Researcher: The target is the bacterial toxin HicA, with this sequence: MCQNNINAQSHSSLDNDIINDTILKWSKIKDILEQMRQSPNNVRFNDLCAVCDNYFGDALQRGSSHRVYKTPWLDNPRINIQNNKGKAKAYQVKQVLMAVERLEIGDKLWH

The starting minibinder is: DDLDLEDLPPPVRRFIRYIIREIRRSPDAPLMLRMYQQVLFEKLGGDPSKLAKVIRALLKAIQQ

The two are predicted to dock like this:
Amino acid sequence: MCQNNINAQSHSSLDNDIINDTILKWSKIKDILEQMRQSPNNVRFNDLCAVCDNYFGDALQRGSSHRVYKTPWLDNPRINIQNNKGKAKAYQVKQVLMAVERLEIGDKLWH
Amino acid sequence: DDLDLEDLPPPVRRFIRYIIREIRRSPDAPLMLRMYQQVLFEKLGGDPSKLAKVIRALLKAIQQ
Repeated sequence: MCQNNINAQSHSSLDNDIINDTILKWSKIKDILEQMRQSPNNVRFNDLCAVCDNYFGDALQRGSSHRVYKTPWLDNPRINIQNNKGKAKAYQVKQVLMAVERLEIGDKLWH
Repeated sequence: DDLDLEDLPPPVRRFIRYIIREIRRSPDAPLMLRMYQQVLFEKLGGDPSKLAKVIRALLKAIQQ
């Protein structure tokens, strides 16, 4: 059942407009990810939101100072991020980085 | 325009098979695919034509 829905969503995600939006976001997201790696204590909350929106889609919950995202993993099903006076909390920056880098575990297969 | 998984270079084919296994094990396959699309896009050098072809081959292979 769930696998049959992949075809519809993935097809619509590959529309030319979606691909063009991905190109424009790609350079911004890449820059933010590098900043998250170099200086996790100095990441703007809105930048972390942009990364999370790009990878995880719409937040499950939005508060005035937090967001909750769903992940596709049973062992780490949710990511919470919090606004601390305009900055993200460093440990949450690292948690998002770990989720993104988890997608790259199979990178050795590319080589 | 209709690439099969077997038409892809061996490194790409191996990574796509890994992604398919990850998607099949996930409680949210659409979200897993969305996240891997970002990784594939970067690995393909930001080339949307290559991404579209690879995603179509992936989706075809999942239906197996």

Modeller: All structures and binding outcomes here are computed predictions, not measurements.

Researcher: How do the binder edits Met35Phe and Phe41Leu affect binding?

Modeller: Predicted binding suffers greatly. In the starting design, our template, both sit in helix 2: Met35 nestles against target Phe56, Pro72, Trp73 and Leu103, and Phe41 touches target Thr22. The mutant has no reliable pose. A rigid ring may fit poorly where methionine could bend, but either edit could be responsible.

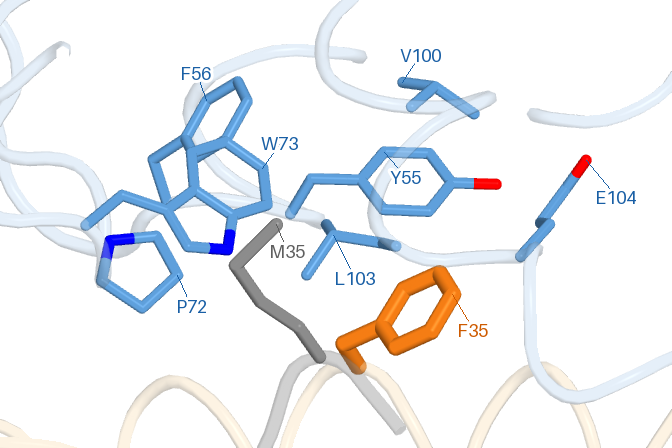
Met35Phe near target Phe56, Pro72, Trp73 and Leu103, with the old side chain gray, the new one orange and target residues blue. Dashes in these pictures mark polar contacts in a single prediction; the text follows the consensus of the predictions, so the two can differ.

Researcher: Does Lys43Asn tighten or loosen the complex?

Modeller: It loosens the modelled complex. Binder Lys43 lies against target Trp110 and forms a salt bridge with target Asp107. Short, neutral asparagine cannot supply that charge pairing, which may be why the mutant's placement becomes uncertain.

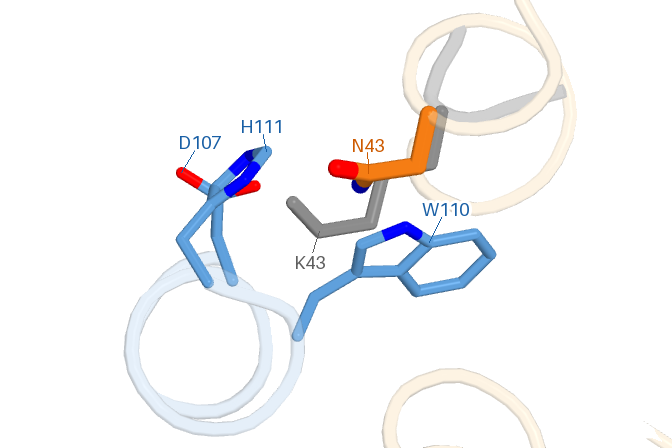
Lys43Asn beside target Asp107, Trp110 and His111.

Researcher: Would Arg34His cost any binding?

Modeller: No, predicted binding is about the same. A hydrogen bond to the backbone of target Asp53 gives way to one with the backbone of neighbouring Asn54, apparently an even trade. The template keeps arginine.

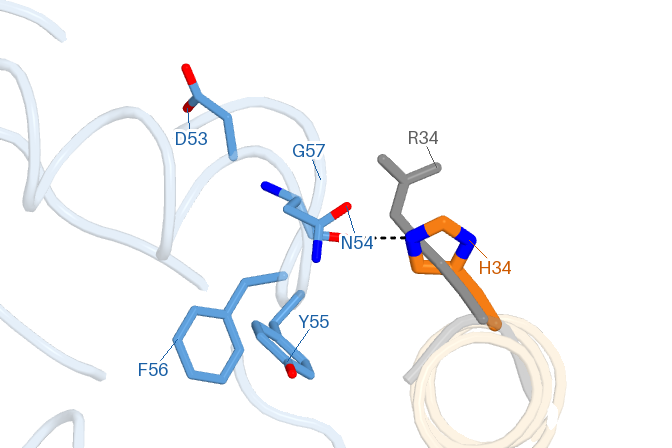
Arg34His beside target Asp53 and Asn54.

Researcher: What is the effect of Leu31Tyr?

Modeller: It is strongly unfavourable in the prediction. Binder Leu31, in helix 2, fits among target Phe56, Lys70, Thr71 and Pro72. With tyrosine, no dependable pose emerges, suggesting that this niche cannot take a larger ring with a polar tip.

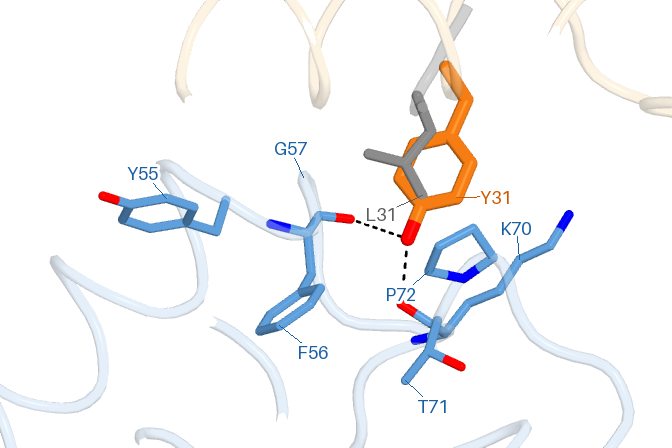
Leu31Tyr among target Phe56, Lys70, Thr71 and Pro72.

Researcher: Is the complex tighter or looser with Met35Ala and Gln38Met?

Modeller: Much tighter in the model, and this mutant becomes the template. Ala35 keeps only the contact with target Leu103, while Met38 reaches target Trp26 and Ile29 as well as the Tyr55 that glutamine touched. The pose shifts: binder Tyr18 meets target Trp110 and binder Val39 meets target Glu104. Binder Pro11 and Val12 leave that tryptophan, and binder Arg14 loses its hydrogen bond to the target Leu109 backbone. A smaller residue 35 may let helix 2 resettle while methionine covers a hydrophobic patch, though neither edit can be credited alone.

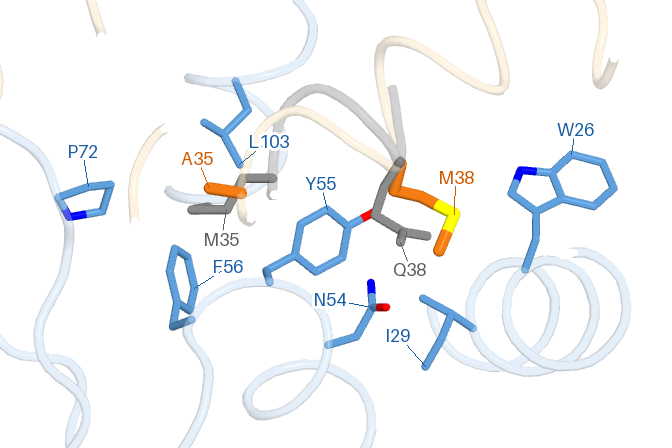
Met35Ala and Gln38Met with target Trp26, Ile29, Tyr55 and Leu103.

Researcher: Does Val39Pro give up any binding?

Modeller: No, it gains predicted binding and joins the template. Valine touched target Leu103 and Glu104, whereas proline rests on target Tyr55. Binder Glu22 gains a hydrogen bond to target Trp73, binder Gln37 and Met38 reach target Trp26 and Lys30 respectively, and binder Glu42 escapes the like charge of target Glu104. Proline often bends helices, so it may adjust helix 2 to suit this surface.

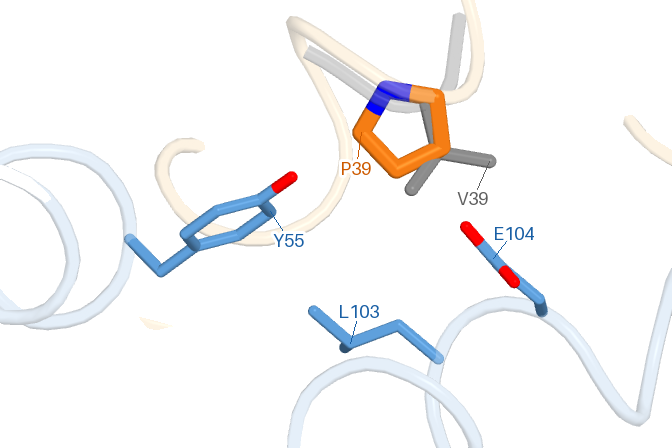
Val39Pro beside target Tyr55, Leu103 and Glu104.

Researcher: How would you characterise Arg25Val, Tyr36Phe and Lys43Thr together?

Modeller: Very unfavourable for predicted binding. In the template, Arg25 only grazes target Leu74, Tyr36 leans on target Leu103, and Lys43 pairs with target Asp107. The mutant cannot be placed reliably. Losing that salt bridge is a plausible cause, as with Lys43Asn, but the other edits may contribute.

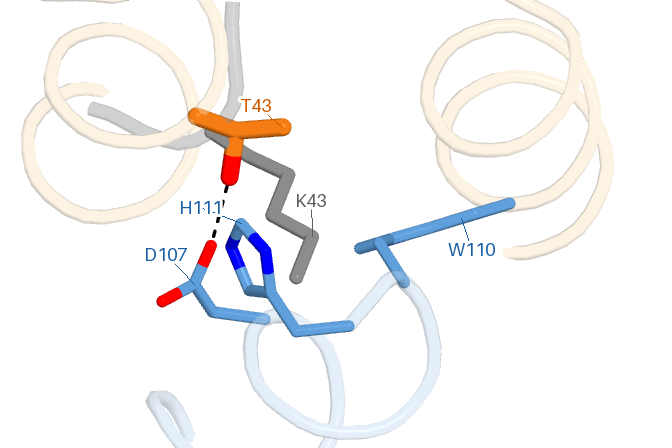
Lys43Thr beside target Asp107, Trp110 and His111.

Researcher: Do Arg34Leu and Phe41Trp tighten or loosen the complex?

Modeller: They loosen the modelled complex severely, leaving no convincing pose. Binder Arg34, though near the like charge of target Lys25, hydrogen-bonds to the target backbone at Asp53 and Asn54, which leucine's side chain cannot do. Binder Phe41 now lies against target Ile23 and Trp26, where tryptophan may be too bulky.

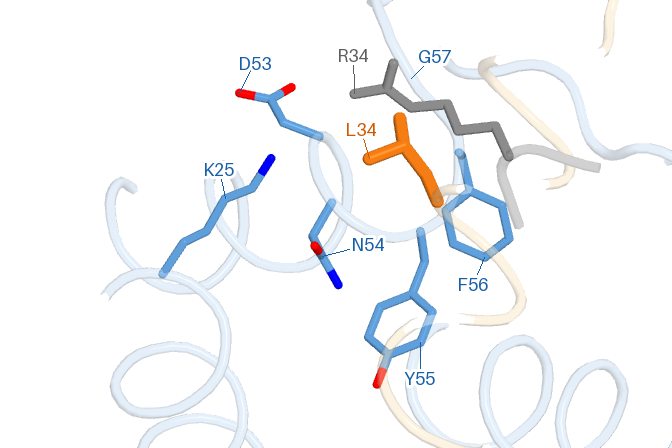
Arg34Leu near target Lys25, Asp53 and Asn54.

Researcher: True or false: Arg34Asn, Gln37Leu and Glu42Asp would cost binding.

Modeller: True, the predicted loss is large, and the pose is unresolved. Asparagine may be too short for arginine's backbone hydrogen bonds. Binder Gln37 also rested on target Trp26, and binder Glu42 brushed target Lys30, so the cause could be shared.

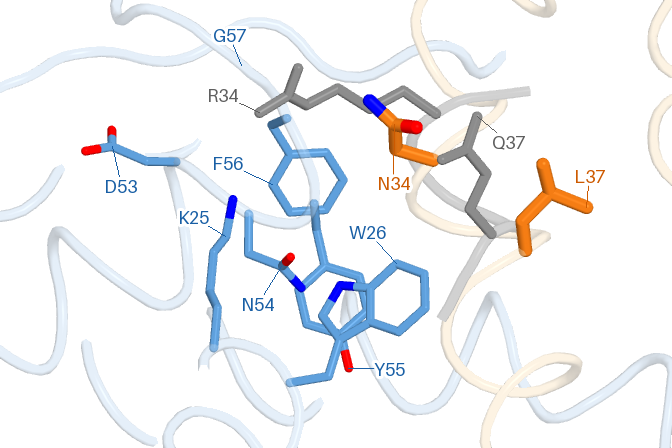
Arg34Asn and Gln37Leu laid onto the template's pose, near target Trp26, Asp53 and Asn54.

Researcher: What do Leu31Ile, Ala35Lys and Phe41Ile do to binding?

Modeller: It is expected to suffer badly, and no trustworthy pose appears. Lysine puts a long, charged chain where alanine met hydrophobic target Leu103. The isoleucines branch close to the backbone, perhaps spoiling the fit of Leu31 by target Phe56 and Pro72 and of Phe41 by target Ile23 and Trp26.

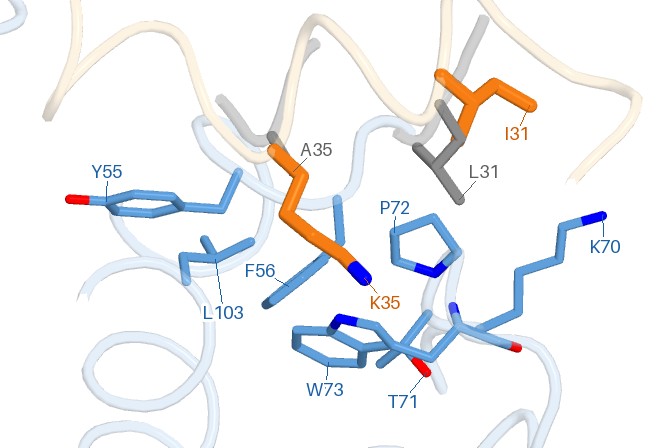
Leu31Ile and Ala35Lys laid onto the template's pose, near target Phe56, Pro72 and Leu103.

Researcher: Is the complex tighter or looser with Arg14Met, Tyr18Trp and Gln37Phe?

Modeller: Far looser, by prediction. In binder helix 1, Arg14 hydrogen-bonds to the backbone of target Trp110, and Tyr18 covers target Gly106 and Trp110. Methionine cannot keep that bond, and the new rings may crowd this patch or target Trp26, beside binder Gln37. Without a settled pose, that remains inference.

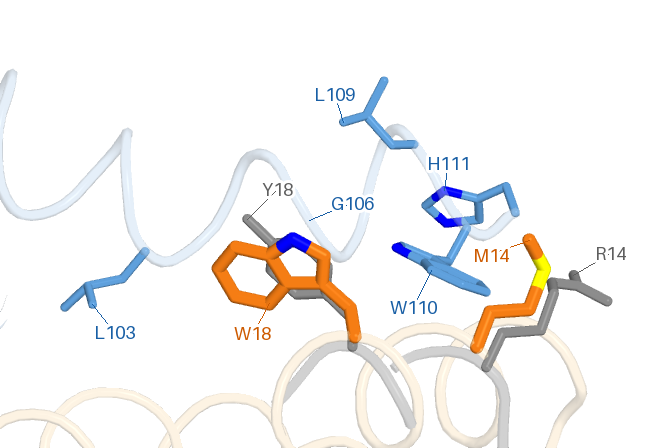
Tyr18Trp and Arg14Met laid onto the template's pose, near target Gly106, Leu109 and Trp110.

Researcher: Would Leu51Phe cost the binder some binding?

Modeller: Yes, predicted binding falls. Leucine, in helix 3, touches target Trp26, whereas phenylalanine meets target Ile19 and Thr22. Binder Gln37 also loses target Trp26, and binder Met38 trades target Lys30 for Asn54. The larger ring seems to disturb the packing around that tryptophan.

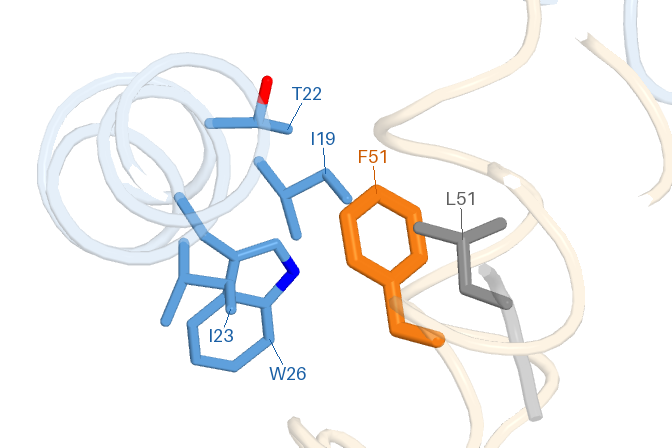
Leu51Phe near target Ile19, Thr22 and Trp26.

Researcher: What is the effect of Arg34Asn, Phe41Tyr and Glu42Asp?

Modeller: Computed binding drops sharply, with no clear placement. Arginine's backbone hydrogen bonds are again at stake, tyrosine adds a hydroxyl near hydrophobic target Ile23 and Trp26, and aspartate has less reach toward target Lys30. Their effects cannot be separated.

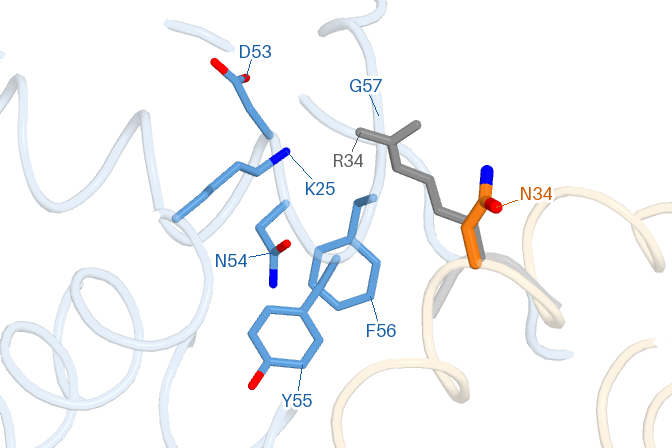
Arg34Asn laid onto the template's pose, near target Asp53 and Asn54.

Researcher: Do Arg34Ala and Tyr36Ile tighten or loosen the complex?

Modeller: They loosen it greatly in the model, and the pose is uncertain. Alanine removes the side chain that bonded to target Asp53 and Asn54 and touched Gly57, while isoleucine removes the ring against target Leu103. Either loss could matter.

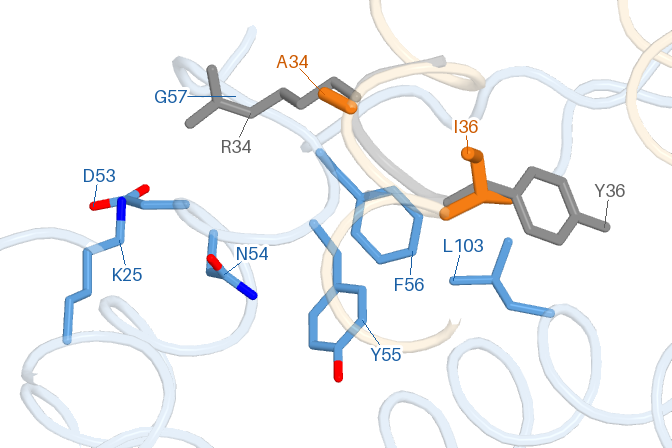
Arg34Ala and Tyr36Ile with target Asp53, Asn54, Gly57 and Leu103.

Researcher: True or false: Arg34His, Tyr36Phe and Pro48Val would cost binding.

Modeller: False, predicted binding improves, and all three enter the template. His34 keeps the backbone hydrogen bond to target Asn54 without arginine's positive charge near target Lys25. Phe36 still meets target Leu103, and Val48, in helix 3, touches target Ile23 in addition to Ile19. Elsewhere, binder Tyr18 bonds to the backbone of target Arg102, binder Glu22 forms a salt bridge with that arginine, and binder Pro39 reaches target Glu104. Less repulsion and broader packing may both help.

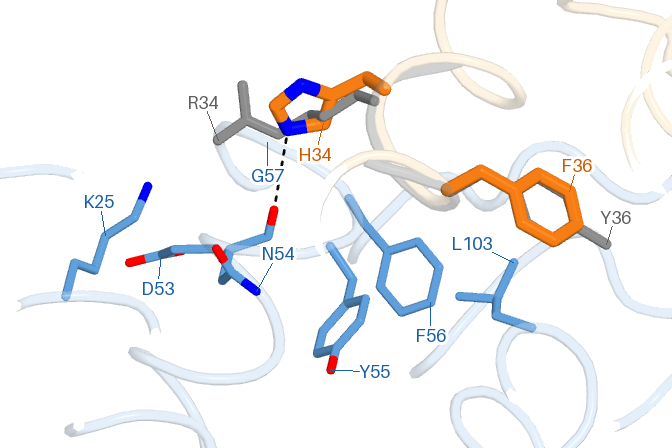
Arg34His and Tyr36Phe with target Lys25, Asn54 and Leu103.

Researcher: How do Ile20Ala and Leu51Phe affect binding?

Modeller: Unfavourably, in the prediction. Binder position 20 has no lasting target contact either way, and Phe51 keeps leucine's contact with target Trp26. However, binder Arg21, Glu22 and Pro39 lose their respective interactions with target Trp110, Arg102 and Leu103. Leu51Phe is the likelier cause, given its result alone.

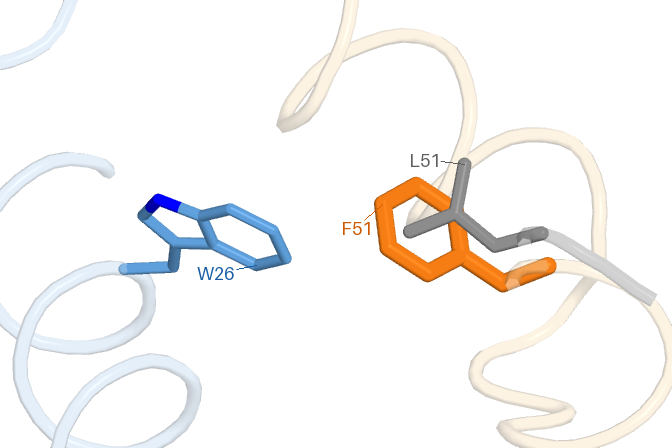
Leu51Phe beside target Trp26.

Researcher: Do Leu8Tyr, Ala52Lys and Lys53Asp tighten or loosen the complex?

Modeller: Neither; modelled binding is essentially unchanged, so the template stands. Binder positions 8, in a loop, and 53, in helix 3, make no steady target contact before or after. Lys52 gains one with target Ile19, while binder Glu22 loses its salt bridge to target Arg102.

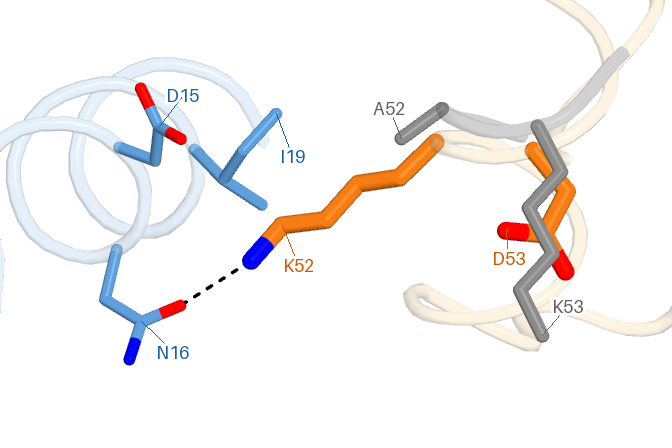
Ala52Lys and Lys53Asp near target Asp15, Asn16 and Ile19.

Researcher: Would Arg21Ser with Ala52Lys cost any binding?

Modeller: No, predicted binding holds about level, and neither edit is kept. Serine only skims target Trp110, where arginine lay against it, and Lys52 again reaches target Ile19. The changes may offset each other, or both may matter little.

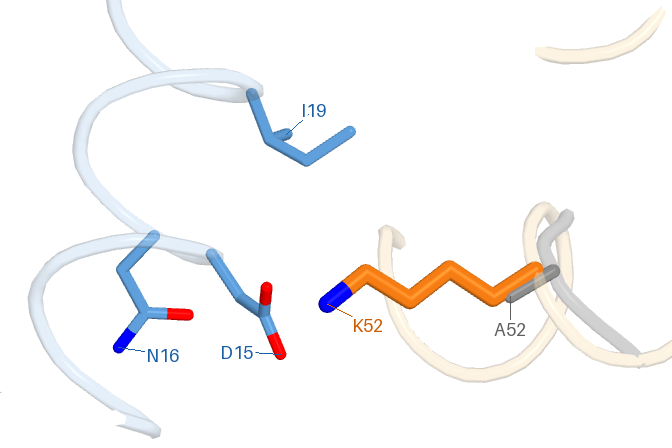
Ala52Lys near target Asp15, Asn16 and Ile19.

Researcher: Which design is best overall?

Modeller: The template carrying Arg34His, Met35Ala, Tyr36Phe, Gln38Met, Val39Pro and Pro48Val. It has a confidently modelled interface and is predicted to bind far better than the starting design. Its sequence is: DDLDLEDLPPPVRRFIRYIIREIRRSPDAPLMLHAFQMPLFEKLGGDVSKLAKVIRALLKAIQQ

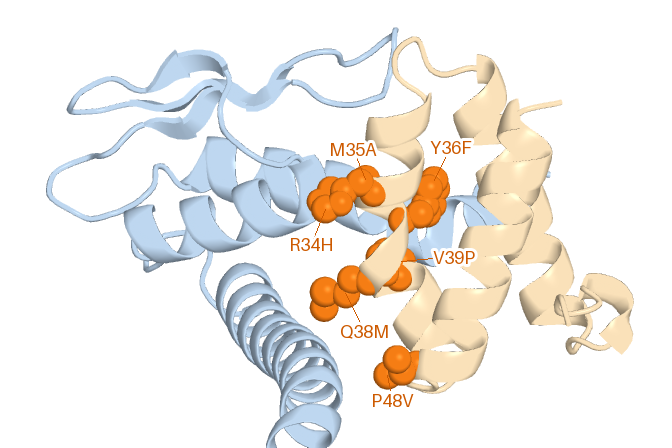
The whole final complex, with the target pale blue, the binder pale orange and side chains that differ from the start as orange spheres.

Researcher: What does this target want from a binder?

Modeller: The predictions favour a closely fitted, largely hydrophobic helix 2. That means leucine at 31 against target Phe56 and Pro72, small Ala35 and aromatic Phe36 against target Leu103, and Pro39 by target Tyr55. Binder Met38, Phe41, Val48 and Leu51 cover the target helix bearing Ile19, Ile23 and Trp26.

Polar contacts border that core: binder His34 with the target Asn54 backbone, binder Tyr18 and Glu22 with target Arg102, and acidic binder Asp28 and Glu42 with target Lys70 and Lys30. Lysine was favoured at binder position 43 while it paired with target Asp107, though in the final design binder Arg14 takes that role and Lys43 sits near the like charge of target Lys108.

The predictions disfavour tyrosine at binder position 31 and phenylalanine at 51. They also caution against phenylalanine or lysine at 35, against leucine, asparagine or alanine at 34, and against replacing Phe41, although those warnings come only from mutants with several edits.